# Editing a nanobody against a DUF4426 domain

The binder covers a stretch of β-sheet on its target, a DUF4426 domain-containing protein from Gammaproteobacteria, along with a neighboring helical segment. This surface mixes aromatic and aliphatic side chains with charged ones, many of them glutamates. The binder is a nanobody of 112 residues, numbered sequentially rather than by an antibody scheme.

Target sequence: MSKFFLVNLIASIMLFSLPSQAEQKAQLGNYEVHYVAFNSTFIPAEVAKIYGLQRSRYNGLINITVLDSKSANKTPVAVNISGTARNLIGNQKNLEFKEIREGESIYYIAELRHSNEETFRFKLTIDDGKSQQLLEFQQKFYVD

Starting nanobody: EVQLVESGGGLVQAGGSLRLSCVASGITYPPLFMAWYRQPPGNERDWVATIFGSKTFYADSVKGRFTVSRDNAKNTLYLQMNSLEPEDTATYYCWDLFSQIWGQGTLVTVSS

Backbone model:
């Protein structure tokens, strides 16, 4: 009885302490979808100019990459991405994703203006023309 | 778990060359954006070079002297540094967009 309870407690602690794996990804249908958010100030000015991105400590970037998980080399897939970001007090913003192709890679980048320590819940639809997949995640942004 | 480990730093005389490596482990995807930064002693971290897909970008202070490249089969980012100057003395850091992880850094010291 006590040994079983202790094992369950340890398992619960391990679930809550899941390592902060830096990689943010989801398996959605036949796709492996990578998602990350970061400050626009990490983008060099030349890159921002080429792709029409605004560099500002109040401007965050969201990158989405869609890979065919069934291909041997996880080939990038062109998709349509739409969706919203909603902060914790309920304000909602529509996201506009720009497609960026570099070599054989395909990237989707959206801009999001934010305040310091503002948290957004994202709801994104990924549409490959045959099916739609829903991606949901939460991200806190900082002004530094 | 993604980890970045820089190596190749050391002491070199002005005019010399070094090649830095950043080995990424735990990556299961093609990197979108990787960069080199450097922090001179007592100063803020400065951008050095970026590889973004197939394109490379450089800070004005290193253009023509430094080359960033990537070997995806080895999950390794390189920085070839030629014609080194004392002003290039810094701890050099690798950064990966997807993981949001910094490496621990490798010290480069350029003596006059």
């Amino acid at each position: 009885m006590s040994k079983f309870f202790l094992v369950n407690l340890i398992a619960s602690i391990m679930l809550f302490s899941l390592p902060s794996q830096a990689e943010q990804k989801a398996q959605l249908g036949n796709y492996e979808v990578h998602y990350v958010a970061f400050n626009s100030t990490f983008i060099p000015a030349e890159v921002a100019k080429i792709y029409g991105l605004q560099r500002s400590r109040y401007n965050g970037l969201i990158n989405i990459t869609v890979l065919d998980s069934k291909s041997a080399n996880k080939t990038p897939v062109a998709v349509n991405i739409s969706g919203t970001a909603r902060n914790l007090i309920g304000n909602q913003k529509n996201l506009e994703f720009k497609e960026i192709r570099e070599g054989e890679s395909i990237y989707y980048i959206a801009e999001l203006r934010h305040s310091n320590e503002e948290t957004f819940r994202f709801k994104l639809t990924i549409d490959d023309g045959k099916s739609q997949q829903l991606l949901e995640f939460q991200q806190k942004f900082y002004v530094d | 778990e993604v980890q970045l480990v820089e190596s190749g730093g050391g002491l070199v005389q002005a005019g010399g060359s070094l090649r830095l490596s950043c080995v990424a482990s735990g990556i299961t995807y093609p990197p979108l954006f990787m960069a080199w930064y450097r922090q001179p002693p007592g100063n803020e971290r400065d951008w050095v070079a970026t590889i973004f897909g197939s394109k490379t970008f450089y800070a004005d202070s290193v253009k023509g002297r430094f080359t960033v490249s990537r070997d995806n089969a080895k999950n390794t980012l390189y920085l070839q540094m030629n014609s080194l100057e004392p002003e290039d003395t810094a701890t050099y850091y690798c950064w990966d967009l997807f993981s949001q992880i910094w490496g621990q850094g490798t010290l480069v010291t350029v003596s006059s």

Every complex described here is a computer model, and every binding outcome is a prediction drawn from those models, not a measurement. Each design is made from, and compared with, the best one so far, called the reference. Edited positions always belong to the binder.

## Design 1

The edits are P to I at position 31, L to W at position 32 and W to M at position 95. In CDR1, P31 grazes the target's Y107 and L32 rests against it, while W95 in CDR3 contacts the target's F42.

Predicted binding is essentially unchanged, so the starting nanobody remains the reference. I31 finds no steady partner, W32 lies against the target's G103 and S105, and M95 still reaches F42. The binder shifts and loses contact with the target's E23, which may offset any gain.

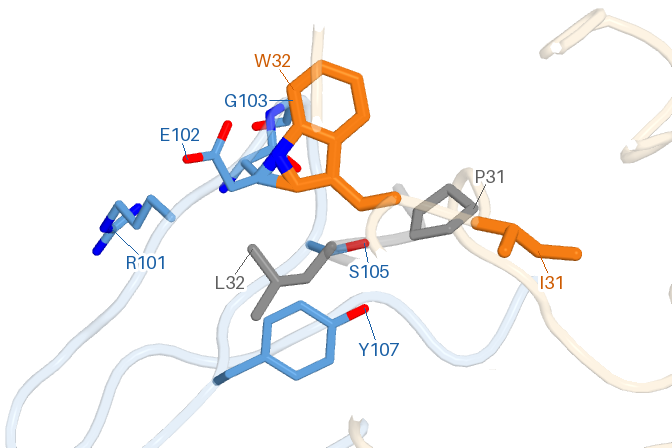
Edits L32W and P31I near target G103, S105 and Y107, with the old binder laid onto the new pose; in the close-ups, old side chains are gray, new ones orange and target residues blue. Each close-up shows one of several predicted models, with close polar atoms joined by dashes; the description keeps to bonds found in a majority of the models.

## Design 2

The edit is F to G at position 33, removing a CDR1 ring that sits against the target's I43 and P44.

Predicted binding holds about level, and the reference stays. G33 makes no steady contact, but the binder resettles: its F52 reaches the target's I43, and the backbone of its P30 hydrogen-bonds to the target's Y107. These gains may compensate for the missing ring.

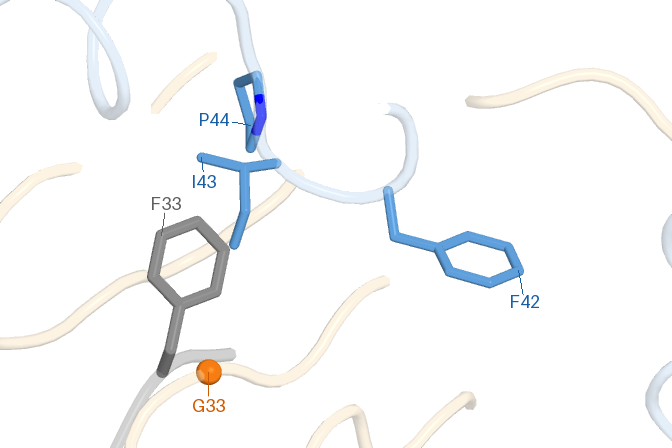
Edit F33G beside target F42, I43 and P44.

## Design 3

CDR2 receives F to I at position 52 and S to D at position 54. F52 contacts the target's V47, Y51 and I100, whereas S54 only skims its E102 and G103.

Again predicted binding is about the same, and neither edit is kept. I52 meets the target's Y51, E102 and Y107, and D54 stays peripheral. The binder's K55 loses its salt bridge to E102, so the design seems to trade contacts without a net gain.

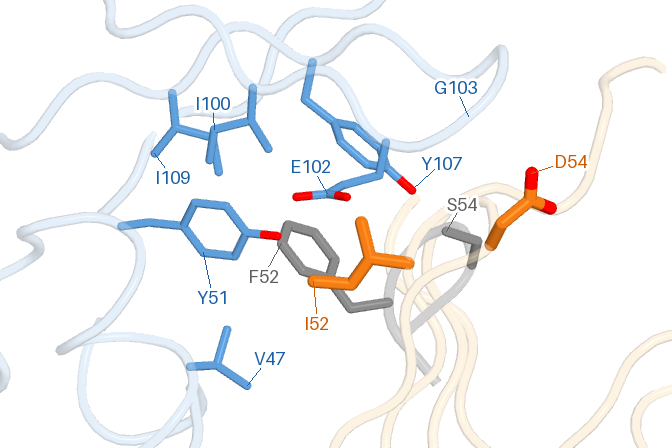
Edits F52I and S54D near target V47, Y51, E102 and Y107.

## Design 4

This design combines L to I at position 32, K to L at position 55 and L to Y at position 97. L32 touches the target's Y107, K55 forms a salt bridge with its E102, and L97 leans on its F38.

Predicted binding is reduced, and the edits are dropped. The model cannot place the binder reliably, so contacts offer no explanation. Leucine cannot pair with a glutamate as lysine does, but any of the edits could be responsible.

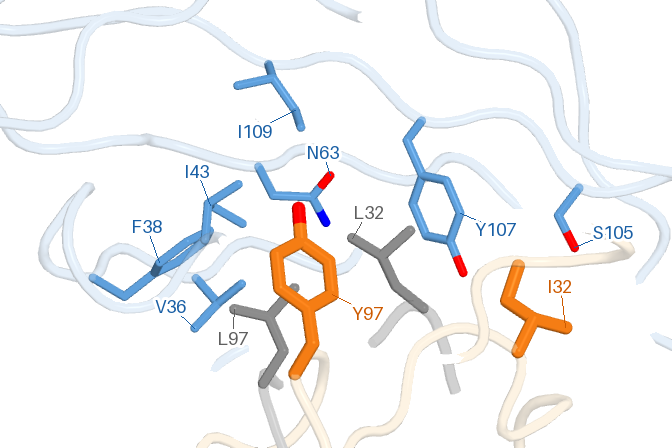
Edits L97Y and L32I with target F38, S105 and Y107.

## Design 5

The edits are T to E at position 28 and L to W at position 32. T28 hydrogen-bonds to the target's E23, and L32 lies against its Y107.

Predicted binding improves, making this the new reference. E28 forms salt bridges with the target's K25 and K74, despite the like charge of the target's E32 nearby. W32 spreads across the target's E104, S105 and Y107. Charge pairing and broader packing may both help, though tryptophan here brought no net gain alongside the other edits of design 1.

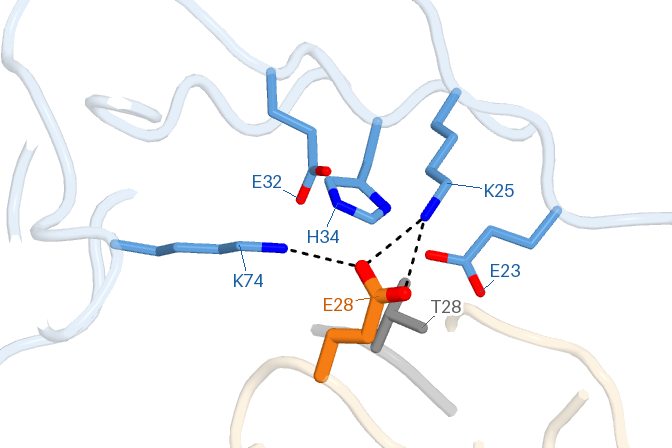
Edit T28E among target E23, K25, E32 and K74.

## Design 6

Next come Y to R at position 29 and W to F at position 95. In the reference, Y29 contacts the target's L67 and W95 its F42.

The result is improved predicted binding, and both edits carry forward. R29 lies along the target's H34 and forms a salt bridge with its E23, while F95 keeps the aromatic contact with F42. The new charge pair is a plausible contributor, but the smaller ring may also fit better.

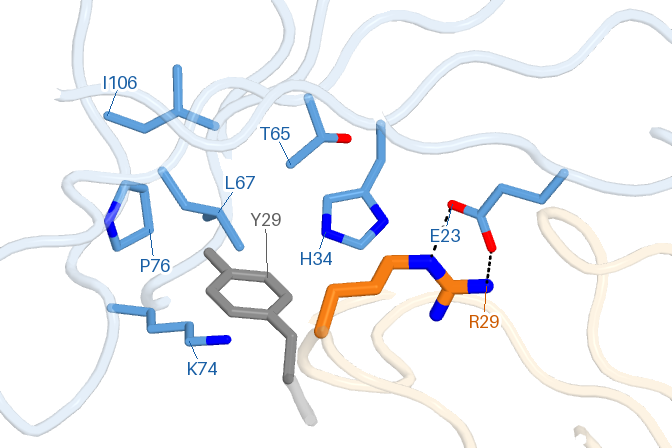
Edit R29Y's reverse, Y29R, near target E23, H34 and L67.

## Design 7

The edits are R to Y at position 29 and F to I at position 52. R29 pairs with the target's E23 and touches its H34. F52 now spans the target's V47, Y51, I100, E102 and Y107.

Predicted binding falls, leaving design 6 as the reference. Y29 contacts H34 and L67 but cannot form the salt bridge, and I52 keeps only E102 and Y107. The binder also loses packing against the target's P44. These losses together probably account for the decline.

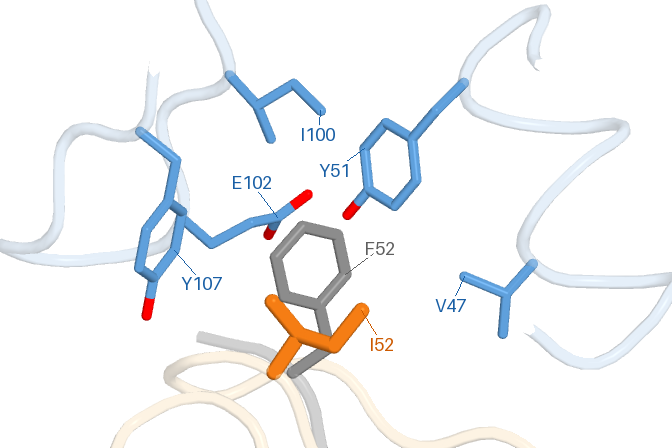
Edit F52I with target V47, Y51, I100, E102 and Y107.

## Design 8

Both edits are in CDR2: G to V at position 53 and F to Y at position 57. G53 just brushes the target's E102, and F57 lies on the helix at the target's E46, V47 and I50.

There is no clear change in predicted binding, so the reference stands. V53 presses against E102, while Y57 keeps E46 and V47 but not I50. A gain at one site may cancel a loss at the other.

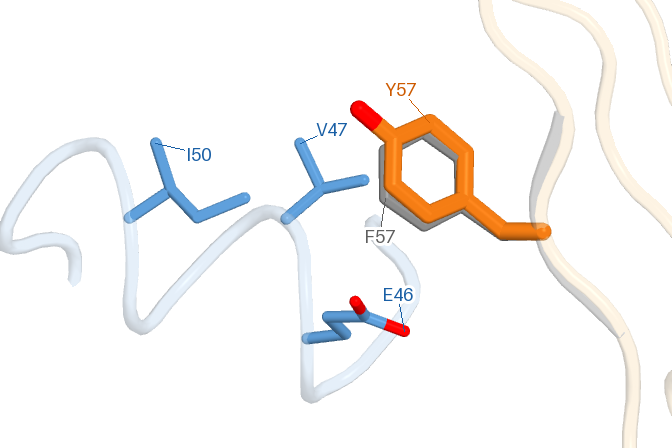
Edit F57Y beside target E46, V47 and I50, with the old binder laid onto the new pose.

## Design 9

The edits are R to Y at position 29, F to I at position 52 and G to N at position 53. R29 contacts the target's E23 and H34, F52 covers the patch around its V47 and Y51, and G53 hardly reaches its E102.

Predicted binding is improved, and this design becomes the reference. Y29 touches the target's E23, H34 and L67, and I52 its V47 and E102. N53 hydrogen-bonds to the backbone of E102 and to the target's S105.

Design 7 differs only in lacking the asparagine, so that edit makes the difference in this background. Its amide probably supplies polar contacts that glycine, with no side chain, cannot.

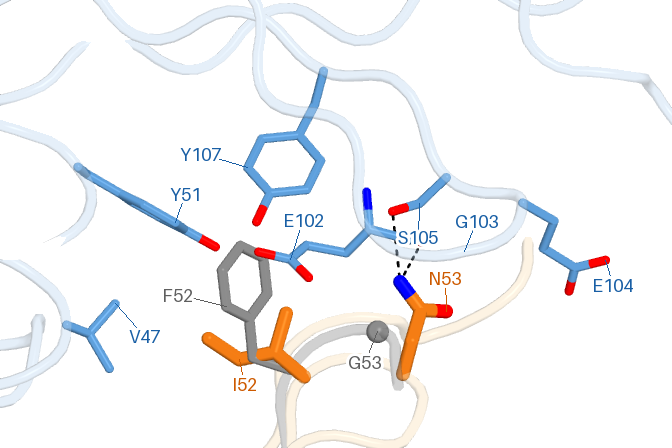
Edits F52I and G53N near target V47, E102 and S105.

## Design 10

The only edit is Y to V at position 29, where the tyrosine touches the target's E23, H34 and L67.

With this edit predicted binding improves, and the design takes over as the reference. V29 nestles against the target's H34 and T65. A compact, branched side chain may sit on this part of the sheet more comfortably than a large ring.

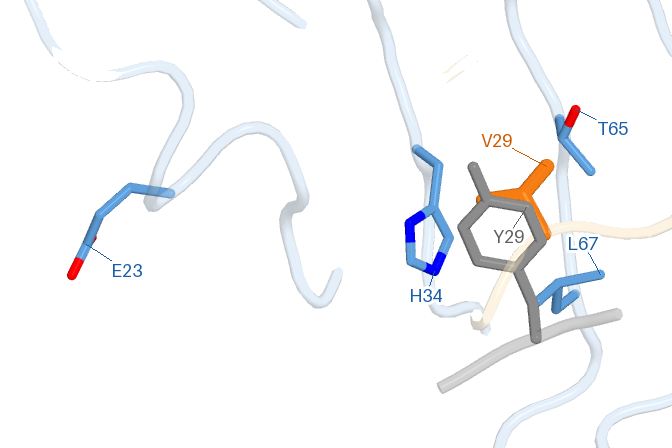
Edit Y29V with target E23, H34, T65 and L67.

## Design 11

The edits are P to V at position 31 and F to V at position 98. P31 now lies against the target's E102, S105 and Y107, and F98 in CDR3 against its N63 and Y107.

Predicted binding is greatly reduced, and the reference is kept. No dependable binding position emerges. Both old residues contact Y107, so losing proline's rigidity, phenylalanine's reach or both may undermine that region.

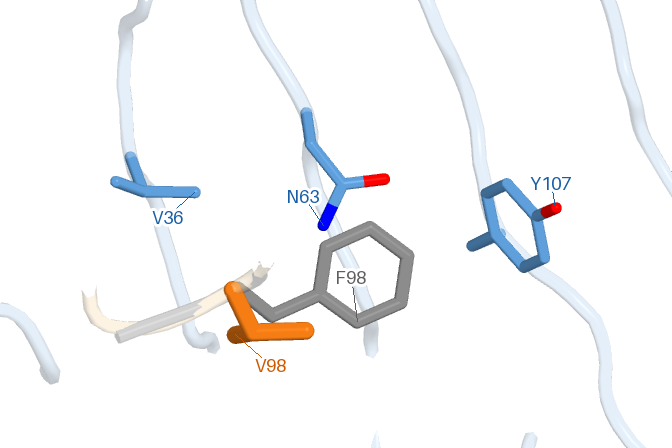
Edit F98V near target V36, N63 and Y107, with the variant laid onto the earlier design's pose.

## Design 12

CDR1 receives E to I at position 28, V to W at position 29 and P to V at position 30. E28 forms a salt bridge with the target's K25, V29 contacts its H34 and T65, and P30 rests on its L67.

The edits reduce predicted binding and are discarded. I28 only grazes H34, W29 has no steady partner, and V30 moves to the target's S105. The loop appears to give up both its charge pair and its close fit, though the edits cannot be judged separately.

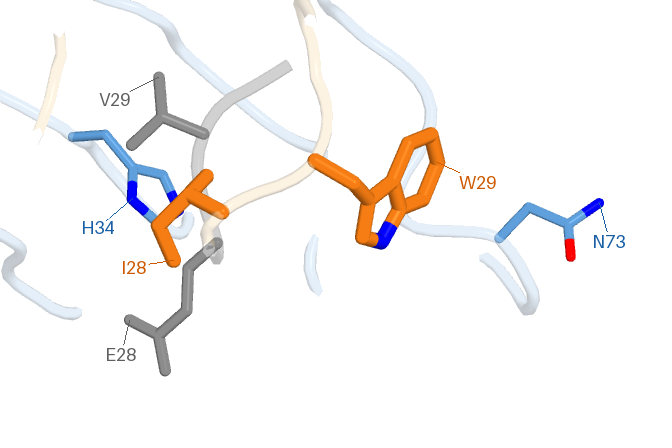
Edits V29W and E28I near target H34 and N73, with the old binder laid onto the new pose.

## Design 13

The edit is Q to W at position 100, a CDR3 residue that touches the target's F38.

Predicted binding drops sharply, so the glutamine stays. W100 reaches the target's Q21, V36, F38 and F42, yet the binder's V29 leaves the target's T65 and its T50 leaves the target's P44. The bulky ring may disturb the fit elsewhere, although the contacts do not fully explain so large a loss.

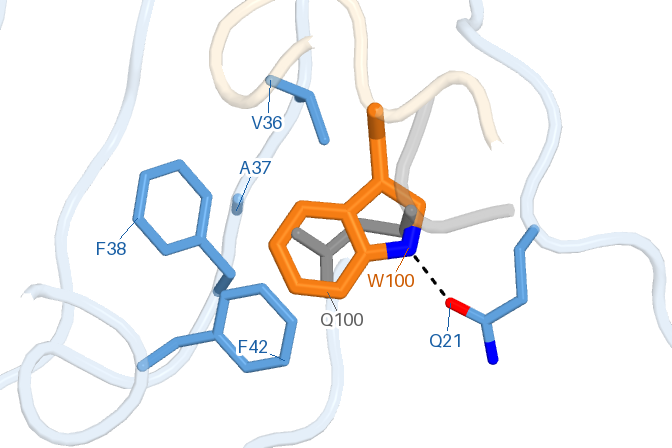
Edit Q100W among target Q21, V36, F38 and F42.

## Design 14

The edits are E to S at position 28, F to W at position 95 and F to L at position 98. E28 pairs with the target's K25, F95 contacts its F42, and F98 lies on its N63 and Y107.

Predicted binding is much reduced, and nothing carries forward. The binder shifts, with S28 hydrogen-bonding to the target's E23 and K25 and W95 still meeting F42. L98 makes only glancing contact with the target's V36 and N63. As in design 11, a large loss accompanies removal of the ring at 98, which suggests, without isolating it, that the ring matters.

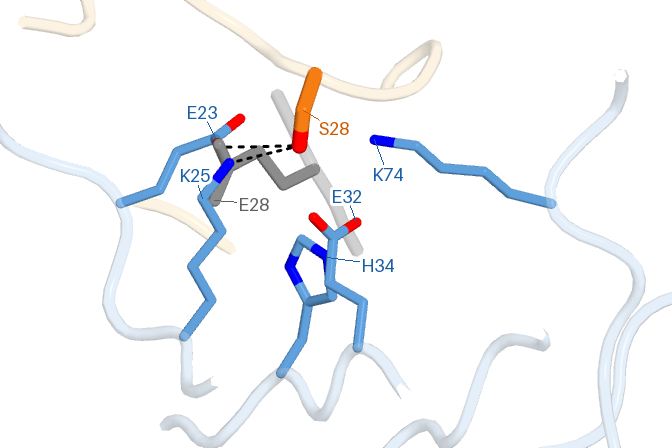
Edit E28S near target E23, K25 and E32, with the old binder laid onto the new pose.

## Design 15

This design makes F to L at position 33 and I to F at position 52. F33 contacts the target's I43, and I52 its V47 and E102.

A large reduction in predicted binding follows, and the reference holds. L33 scarcely reaches the target's F42, I43 and P44, while F52 adds its Y51. The binder moves, pulling its F57 off the target's I50 and its F98 off the target's Y107. Earlier designs tolerate both glycine at 33 and phenylalanine at 52, so the cost probably depends on this combination and background.

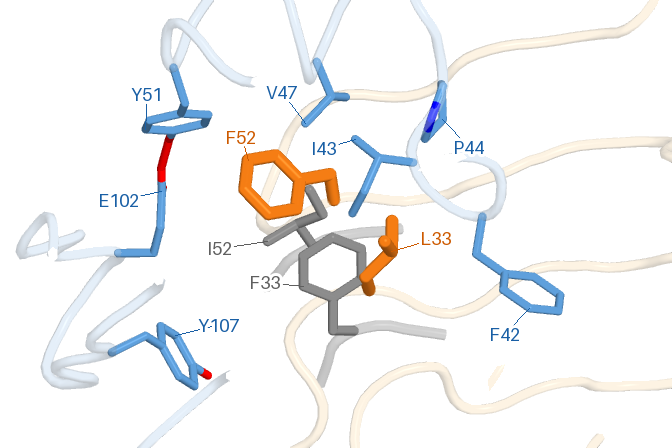
Edits I52F and F33L with target I43, P44, V47 and Y51.

## Design 16

The edits are F to I at position 57 and Q to T at position 100. F57 covers the target's E46, V47 and I50, and Q100 touches its F38.

Predicted binding is reduced, and both edits are set aside. I57 keeps V47 and I50 but loses E46, and T100 contacts the target's F42 instead of F38. Packing on the target's I43 and P44 also disappears, suggesting that the binder sits less snugly beside the helix.

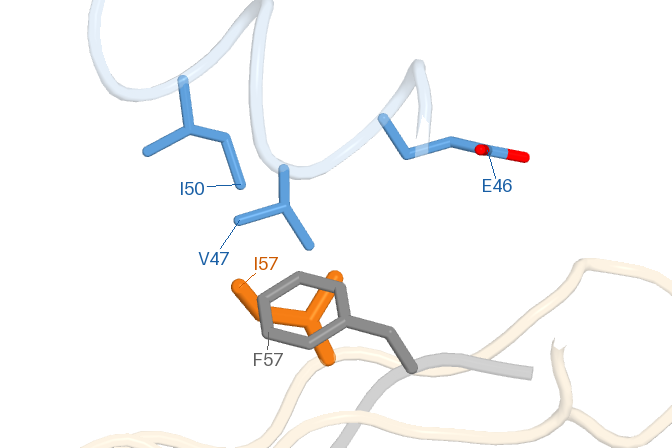
Edit F57I against target E46, V47 and I50.

## Design 17

The edits are E to Y at position 28 and N to L at position 53. E28 pairs with the target's K25 and touches its H34. In the current reference, N53 only skirts the target's E102 and G103.

Predicted binding is greatly reduced, and the reference stays. The complex is too uncertain for its contacts to be read. Losing the salt bridge, or placing a nonpolar side chain beside a polar turn, could each contribute.

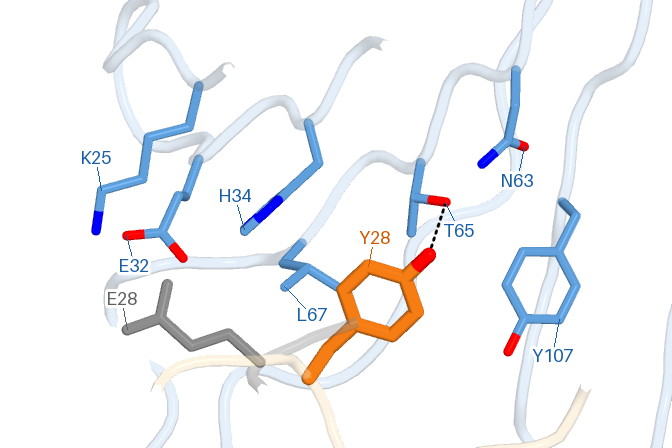
Edit E28Y near target K25, E32 and H34.

## The best design

Design 10 is the best overall, with a confidently modeled interface and predicted binding far better than at the start. It carries T28E, Y29V, L32W, F52I, G53N and W95F.

Final nanobody: EVQLVESGGGLVQAGGSLRLSCVASGIEVPPWFMAWYRQPPGNERDWVATIINSKTFYADSVKGRFTVSRDNAKNTLYLQMNSLEPEDTATYYCFDLFSQIWGQGTLVTVSS

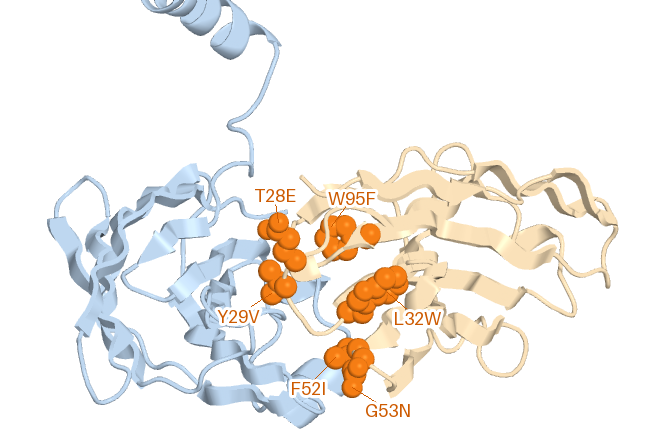
The whole final complex, with the target pale blue, the binder pale orange and side chains that differ from the start as orange spheres.

## What this target wants

On the sheet, the predictions favor an acidic side chain at binder position 28, facing the target's K25, and a compact hydrophobic one at 29, against its H34 and T65. The binder's P30 and P31 rest on the target's L67 and Y107, and an aromatic ring at 98 also meets Y107.

Toward the helix, they favor nonpolar packing. The binder's F95, L97 and W102 gather around the target's F42, its F33, W47 and T50 cover the target's I43 and P44, and its I52 and F57 meet the target's V47.

Near the target's E102, the favored design keeps lysine at 55 and asparagine at 53. The asparagine's benefit is isolated in one comparison, although its hydrogen bonds do not persist in the final model.

The predictions argue against tryptophan at 100 and, less directly because those edits come in groups, against shrinking F98, replacing E28 or putting a large ring at 29. A side chain that touches more of this target does not necessarily improve predicted binding.